A methionine sits among arginines on the mostly helical face where this antibody Fv meets its target, a DUF3263 domain-containing protein from Mycolicibacterium. All structures and binding effects here are computed, not measured, and may be mistaken.

Target: MATLNDLEQRMLDLEREDWSTSPGGKELAIRERLGLRVMRYYQLLNRLITTEAALAYDPITVNRLLRIRDRRHEAREKARA

Starting design: VH: EVKLHQSGAELVNPGASVKISCKAPGYSITEFEVEWVKQRPGHGLEWIGEIDPYLRKINYNEKFKDKATFTADTSSNTAYMQLSSLTSDDSAVYYCAKFDATYWGQGTTVTVSS VL: DIELTQSPSSMYASLGERVTITCKASQDIDQFLNWFQQKPGKSPKTLIYHADELQDGVPSRFSGSGSGQDYSLIISSLEFEDMGIYYCLQTFDDTFTFGGGTKLELK

Predicted starting complex, target first:
Amino acid sequence: MATLNDLEQRMLDLEREDWSTSPGGKELAIRERLGLRVMRYYQLLNRLITTEAALAYDPITVNRLLRIRDRRHEAREKARA
Amino acid sequence: EVKLHQSGAELVNPGASVKISCKAPGYSITEFEVEWVKQRPGHGLEWIGEIDPYLRKINYNEKFKDKATFTADTSSNTAYMQLSSLTSDDSAVYYCAKFDATYWGQGTTVTVSS
Amino acid sequence: DIELTQSPSSMYASLGERVTITCKASQDIDQFLNWFQQKPGKSPKTLIYHADELQDGVPSRFSGSGSGQDYSLIISSLEFEDMGIYYCLQTFDDTFTFGGGTKLELK
């Protein structure tokens, strides 16, 4: 059974935090706490949230992120007309 | 649309230095890494490196390590690239960019007279 | 450094034609690849990031695909404004590198 490595766990833990009142603060935290470039983080996160290991680790956060991703895909499919 | 604004064109003598500025109107320069790119005809595009103004981390492409120096001034909200010991090979358009070169400045043309 | 080889280096295409441009990396870059367009005298404009994600504001006729070392940019139906030079860029490595470009001209 695959489990998340330390970085993957910290990525999901960071996503669990509430950033709605801290514009730009999440991007600073990504760089400062995780040592990741902002774009690298989001690219890795998009892949991570599709894994069974991520869902098992934090199902609430992962399901929320998948819903956001699905809404973006729907909006893009609409624009592809 | 997120735009980066760069300083204007430069005509310089060989052996001199030039300093190019880069701003993002409406954003703090500390919110993102600033990347620098060189473009010349016949040589394509080359990534010079980047600076993180918040963490004060700099990553130079080894090819440009002795040519380019990155700085940032948070009080003026501006990132800078200085090019030193200029030669005709340094004549190019230079861009700043952000978010792994997803957003680009308008470019700054540097012409080194020979 | 990671080399990116674009094909073709230049091409002619007709309005409405499906155009495919390829980018081959010298190693697996795990989809950390962007596509951008540059018109003469203009700054680059990103079309696709992370191999297949369409940038906001880019027409839906553009798409990207690929994994590992092999990537493609596709224009489903060429339009007049699509003329220009197309570049790939890898952001996998600490040192970013660009493809050599593909010049797209109207037939």

Numbering runs sequentially along each chain. Binder residues are marked heavy or light; all others belong to the target. The starting design is the first running best.

## Candidate 1

Problem: Light Y49, in the framework, has no steady target contact, and light L54 grazes R76. What follows from swapping Y to V at position 49 and L to P at position 54?

Solution: Predicted affinity falls, and the complex cannot be placed reliably. Proline may distort CDR-L2, or valine may support it poorly.

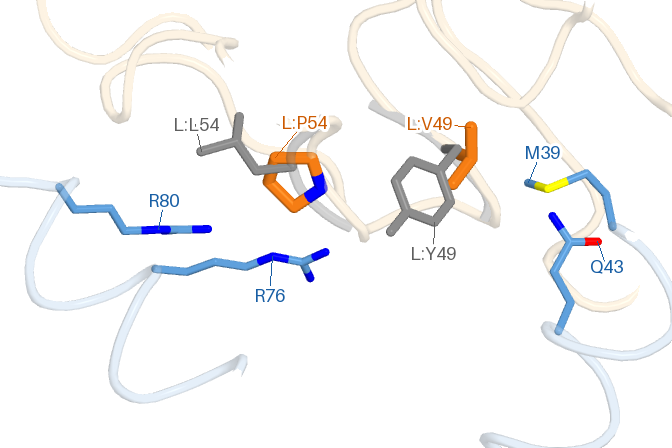
Light Y49V and L54P, laid onto the earlier pose near target M39, Q43, R76 and R80, with old side chains gray, new ones orange and target residues blue. Dashes in these pictures mark polar contacts in a single prediction; the description keeps to bonds found in a majority of the models.

## Candidate 2

Problem: Light D30 forms a salt bridge with R47, while light D93 brushes R40. How do D to P at position 30 and D to Y at position 93 fare?

Solution: The calculation disfavors the pair and finds no trustworthy pose. Both swaps remove negative charge near arginines, a plausible cost.

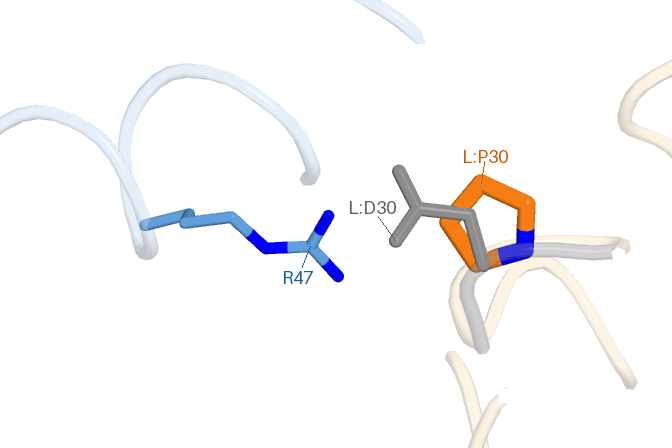
Light D30P, laid onto the earlier pose beside target R47.

## Candidate 3

Problem: Heavy E31 hydrogen-bonds to R31 through its backbone, and light F96 rests against R37. What about E to T at heavy position 31 with F to G at light position 96?

Solution: Predicted binding is reduced, with the arrangement left uncertain. Glycine may leave a gap beside R37, though either swap could be responsible.

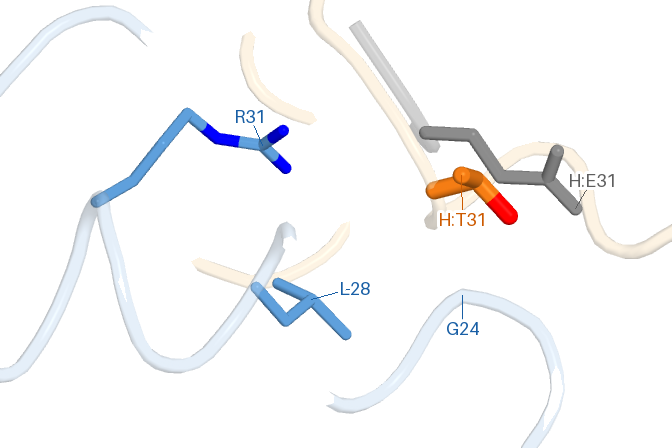
Heavy E31T near target G24, L28 and R31.

## Candidate 4

Problem: Heavy E31 has its backbone bond to R31, and heavy F99 lies against M39. What happens with E to W at position 31 and F to D at position 99?

Solution: Predicted affinity rises sharply, making this the running best. Heavy W31 keeps the bond and lays its ring against P23 and G24, while heavy D99 still touches M39. Heavy E33 now forms a salt bridge with R37, light Y49 reaches M39, and light H50 bonds to that methionine's backbone. Broader packing and added charge pairing probably contribute, but the swaps cannot be credited separately.

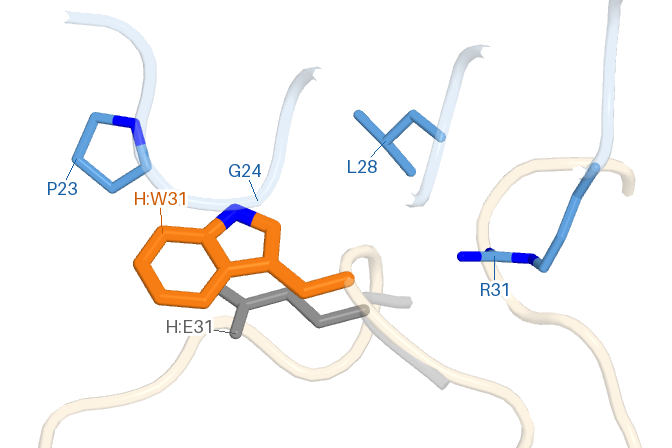
Heavy E31W with target P23, G24, L28 and R31.

## Candidate 5

Problem: Heavy D52 makes a salt bridge with R31. What does D to Q at position 52 do?

Solution: The swap is expected to hurt. Neutral glutamine merely leans on R31, and heavy T30 and heavy Y54 lose their bonds to R31 and E32, respectively. New contacts, including a salt bridge from heavy E33 to R31, apparently cannot compensate.

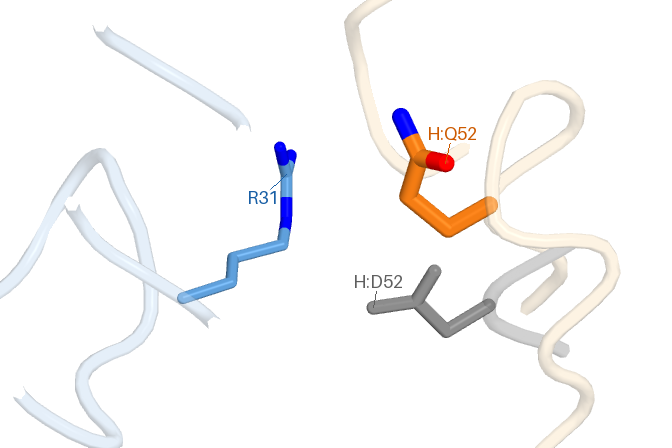
Heavy D52Q beside target R31.

## Candidate 6

Problem: Heavy Y54 touches L28 and bonds to E32, heavy D100 pairs with R37 and touches M39, and light F32 lies against R40 and Q43. How do Y to N at heavy position 54, D to W at heavy position 100 and F to L at light position 32 fare together?

Solution: Predicted binding is greatly reduced, and no dependable pose emerges. Replacing an arginine's acidic partner with a bulky ring is one suspect among the three.

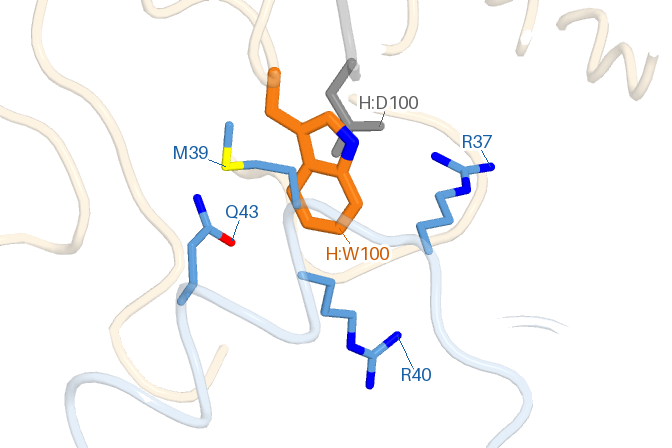
Heavy D100W among target R37, M39, R40 and Q43.

## Candidate 7

Problem: Light H50 nestles against M39 and Q43, hydrogen-bonding to the former's backbone and to the latter. What comes of H to K at position 50?

Solution: Predicted affinity falls steeply, leaving the pose unresolved. Flexible lysine probably cannot reproduce the ring's fit, and it brings positive charge toward an already positive surface.

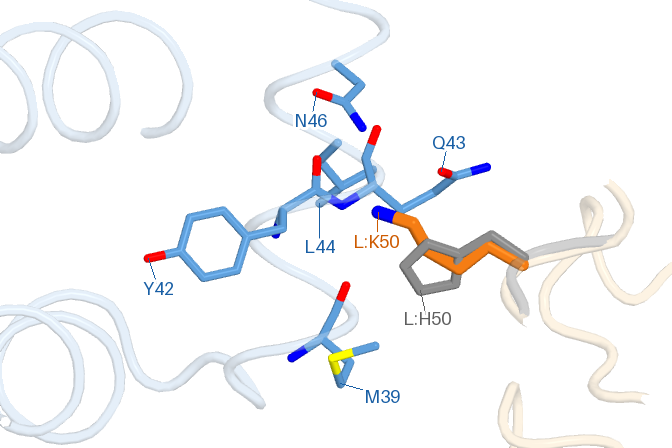
Light H50K, laid onto the earlier pose near target M39, Y42, Q43 and N46.

## Candidate 8

Problem: Heavy T30 bonds to R31 through its backbone. What is the effect of T to S at position 30?

Solution: Predicted binding is essentially unchanged, so threonine stays. Serine makes the same bond, suggesting that the lost methyl group matters little.

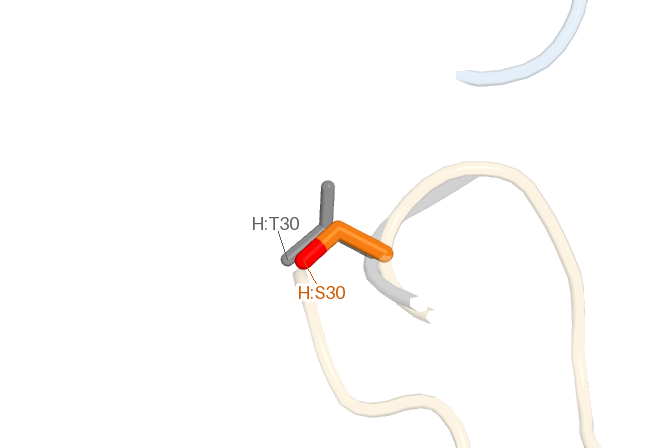
Heavy T30S, with no target residue close enough to draw.

## Candidate 9

Problem: Heavy D100 contacts R37 and M39, light D30 holds R47 by a salt bridge and a backbone bond, and light F32 meets R40 and Q43. What follows from D to G at both heavy position 100 and light position 30, plus F to L at light position 32?

Solution: The calculation strongly disfavors this candidate and cannot settle its placement. Glycine cannot form salt bridges and may loosen both loops; the leucine's share is unknown.

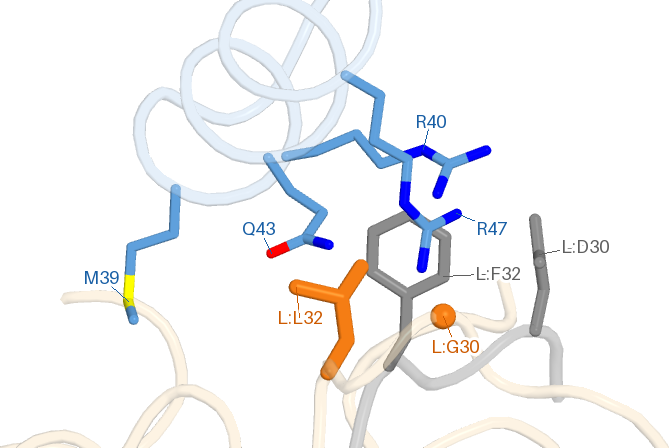
Light F32L and D30G near target M39, R40, Q43 and R47.

## Candidate 10

Problem: Heavy Y54 contacts L28 and E32, while light L54 and light F92 make backbone bonds to R76 and R40, respectively. What about Y to W at heavy position 54, L to F at light position 54 and F to E at light position 92?

Solution: Predicted binding is improved, and all three swaps enter the running best. Heavy W54 still touches L28 and bonds to E32. Both backbone bonds survive, although light T91 loses its own to R40. Light F54 and light S60 now reach R80. That wider footprint may help, as may the added negative charge, but no swap is tested alone.

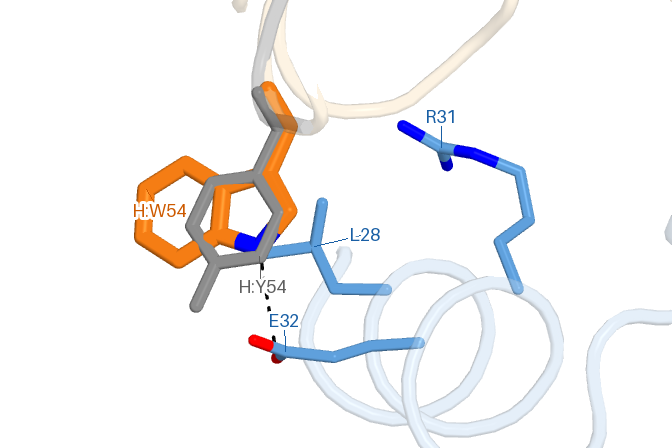
Heavy Y54W with target L28, R31 and E32.

## Candidate 11

Problem: Heavy D100 pairs with R37 and touches M39, light T91 skims R40, and light E92 bonds to R40 through its backbone. How do D to K at heavy position 100, T to R at light position 91 and E to L at light position 92 fare?

Solution: Together they are expected to hurt badly, and the modelled pose is unreliable. Each makes the binder more positive near target arginines, so repulsion is a likely reason.

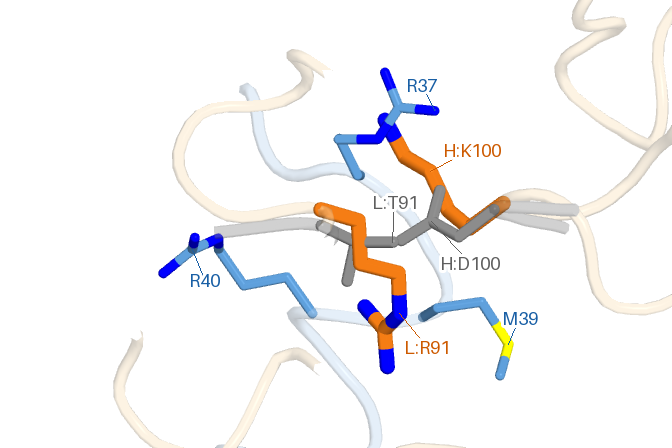
Heavy D100K and light T91R, laid onto the earlier pose near target R37, M39 and R40.

## Candidate 12

Problem: Light F32 presses against R40 and Q43. What happens with F to Q at position 32?

Solution: Predicted affinity rises, and this becomes the running best. Glutamine still touches R40. Light D30 gains a salt bridge with R40, and the backbones of light D30 and light Q31 bond to Q43, which loses its bond to light H50. The slimmer, polar side chain seems to let CDR-L1 settle closer.

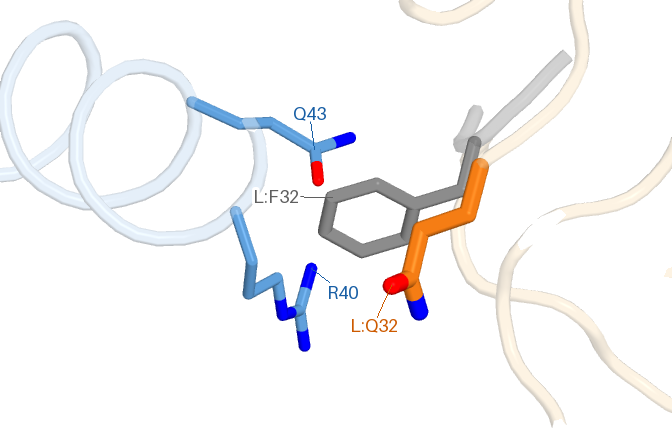
Light F32Q beside target R40 and Q43.

## Candidate 13

Problem: Light Q31 hydrogen-bonds to R47 and, through its backbone, to Q43. What does Q to E at position 31 bring?

Solution: The calculation shows no clear preference, so glutamine stays. Glutamate keeps the backbone bond but loses the one to R47 and forms no salt bridge. Being near an arginine is apparently not enough for an acid to help.

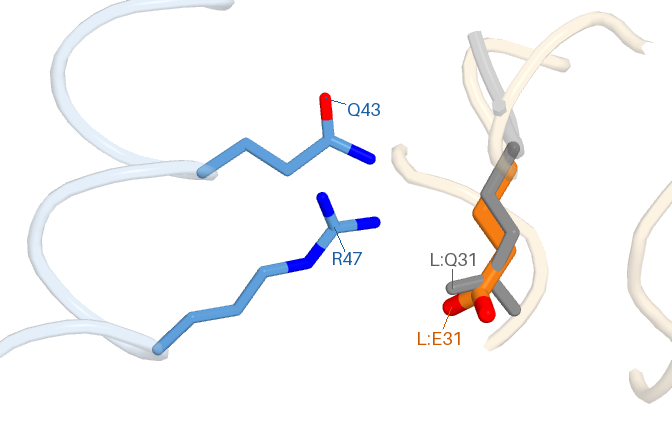
Light Q31E near target Q43 and R47.

## Candidate 14

Problem: Light D56 forms a salt bridge with R76. What results from D to S at position 56?

Solution: Predicted affinity holds about level, and aspartate is retained. Serine hardly reaches R76, and heavy W54 loses its bond to E32. The contacts do not explain this tolerance, though exposed salt bridges often contribute little.

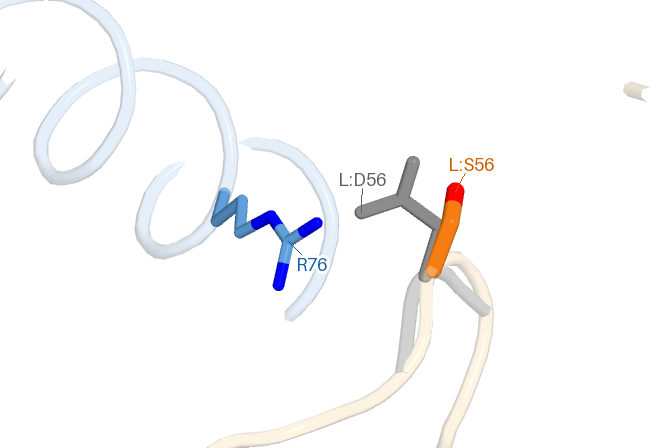
Light D56S beside target R76.

## Candidate 15

Problem: Light D30 pairs with R40 and R47, and its backbone bonds to Q43. How does D to F at position 30 fare?

Solution: Predicted binding is sharply reduced. The backbone bond remains and light Q32 gains a bond to Q43, but the salt bridges vanish. This single swap points to the charge as important, consistent with the proline and glycine candidates.

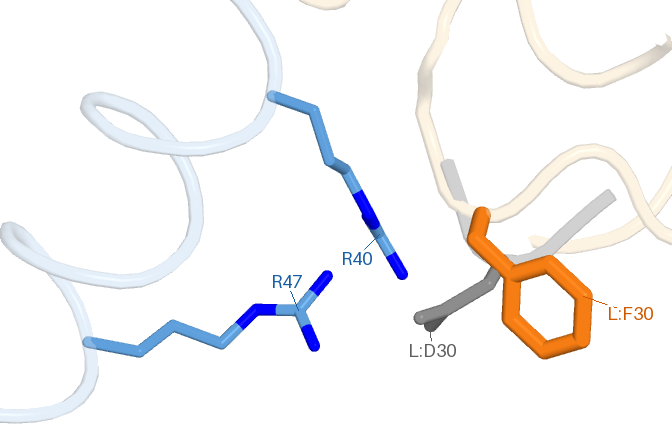
Light D30F near target R40 and R47.

## What the predictions favor

Candidate 12 is the overall best, with a confidently modelled interface and predicted binding far better than the start. It carries heavy W31, W54 and D99, and light Q32, F54 and E92.

Final design: VH: EVKLHQSGAELVNPGASVKISCKAPGYSITWFEVEWVKQRPGHGLEWIGEIDPWLRKINYNEKFKDKATFTADTSSNTAYMQLSSLTSDDSAVYYCAKDDATYWGQGTTVTVSS VL: DIELTQSPSSMYASLGERVTITCKASQDIDQQLNWFQQKPGKSPKTLIYHADEFQDGVPSRFSGSGSGQDYSLIISSLEFEDMGIYYCLQTEDDTFTFGGGTKLELK

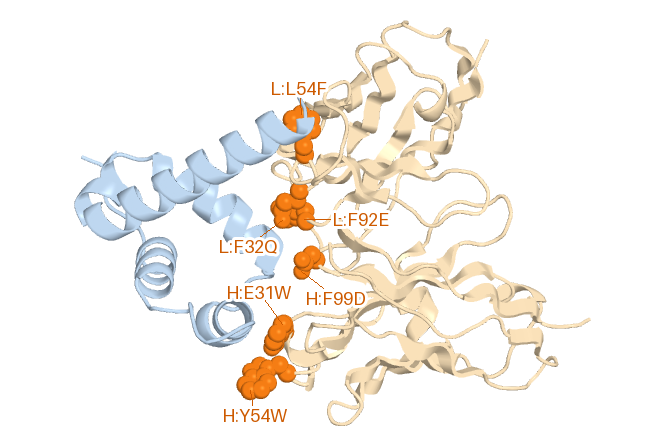
The final complex, with the target pale blue, the binder pale orange and side chains that differ from the start as orange spheres.

The predictions favor well-placed acids facing the target's arginines. Single swaps support light D30 against R40 and R47, and heavy D52 against R31. Heavy E33, E35, E50 and D100 surround R37, although their individual worth is untested.

Around M39 and Q43, the calculation prefers histidine to lysine at light position 50, and glutamine to phenylalanine at light position 32. Aromatic rings appear to suit the edges: heavy W31 on P23 and G24, heavy W54 on L28, and light F54 on R80, each introduced alongside other swaps. Heavy position 30 and light positions 31 and 56 tolerate the polar alternatives tried.

The predictions argue against removing the central acids or adding positive charge near them. Proline and glycine in the contact loops also warrant caution, though they appear only in combined swaps.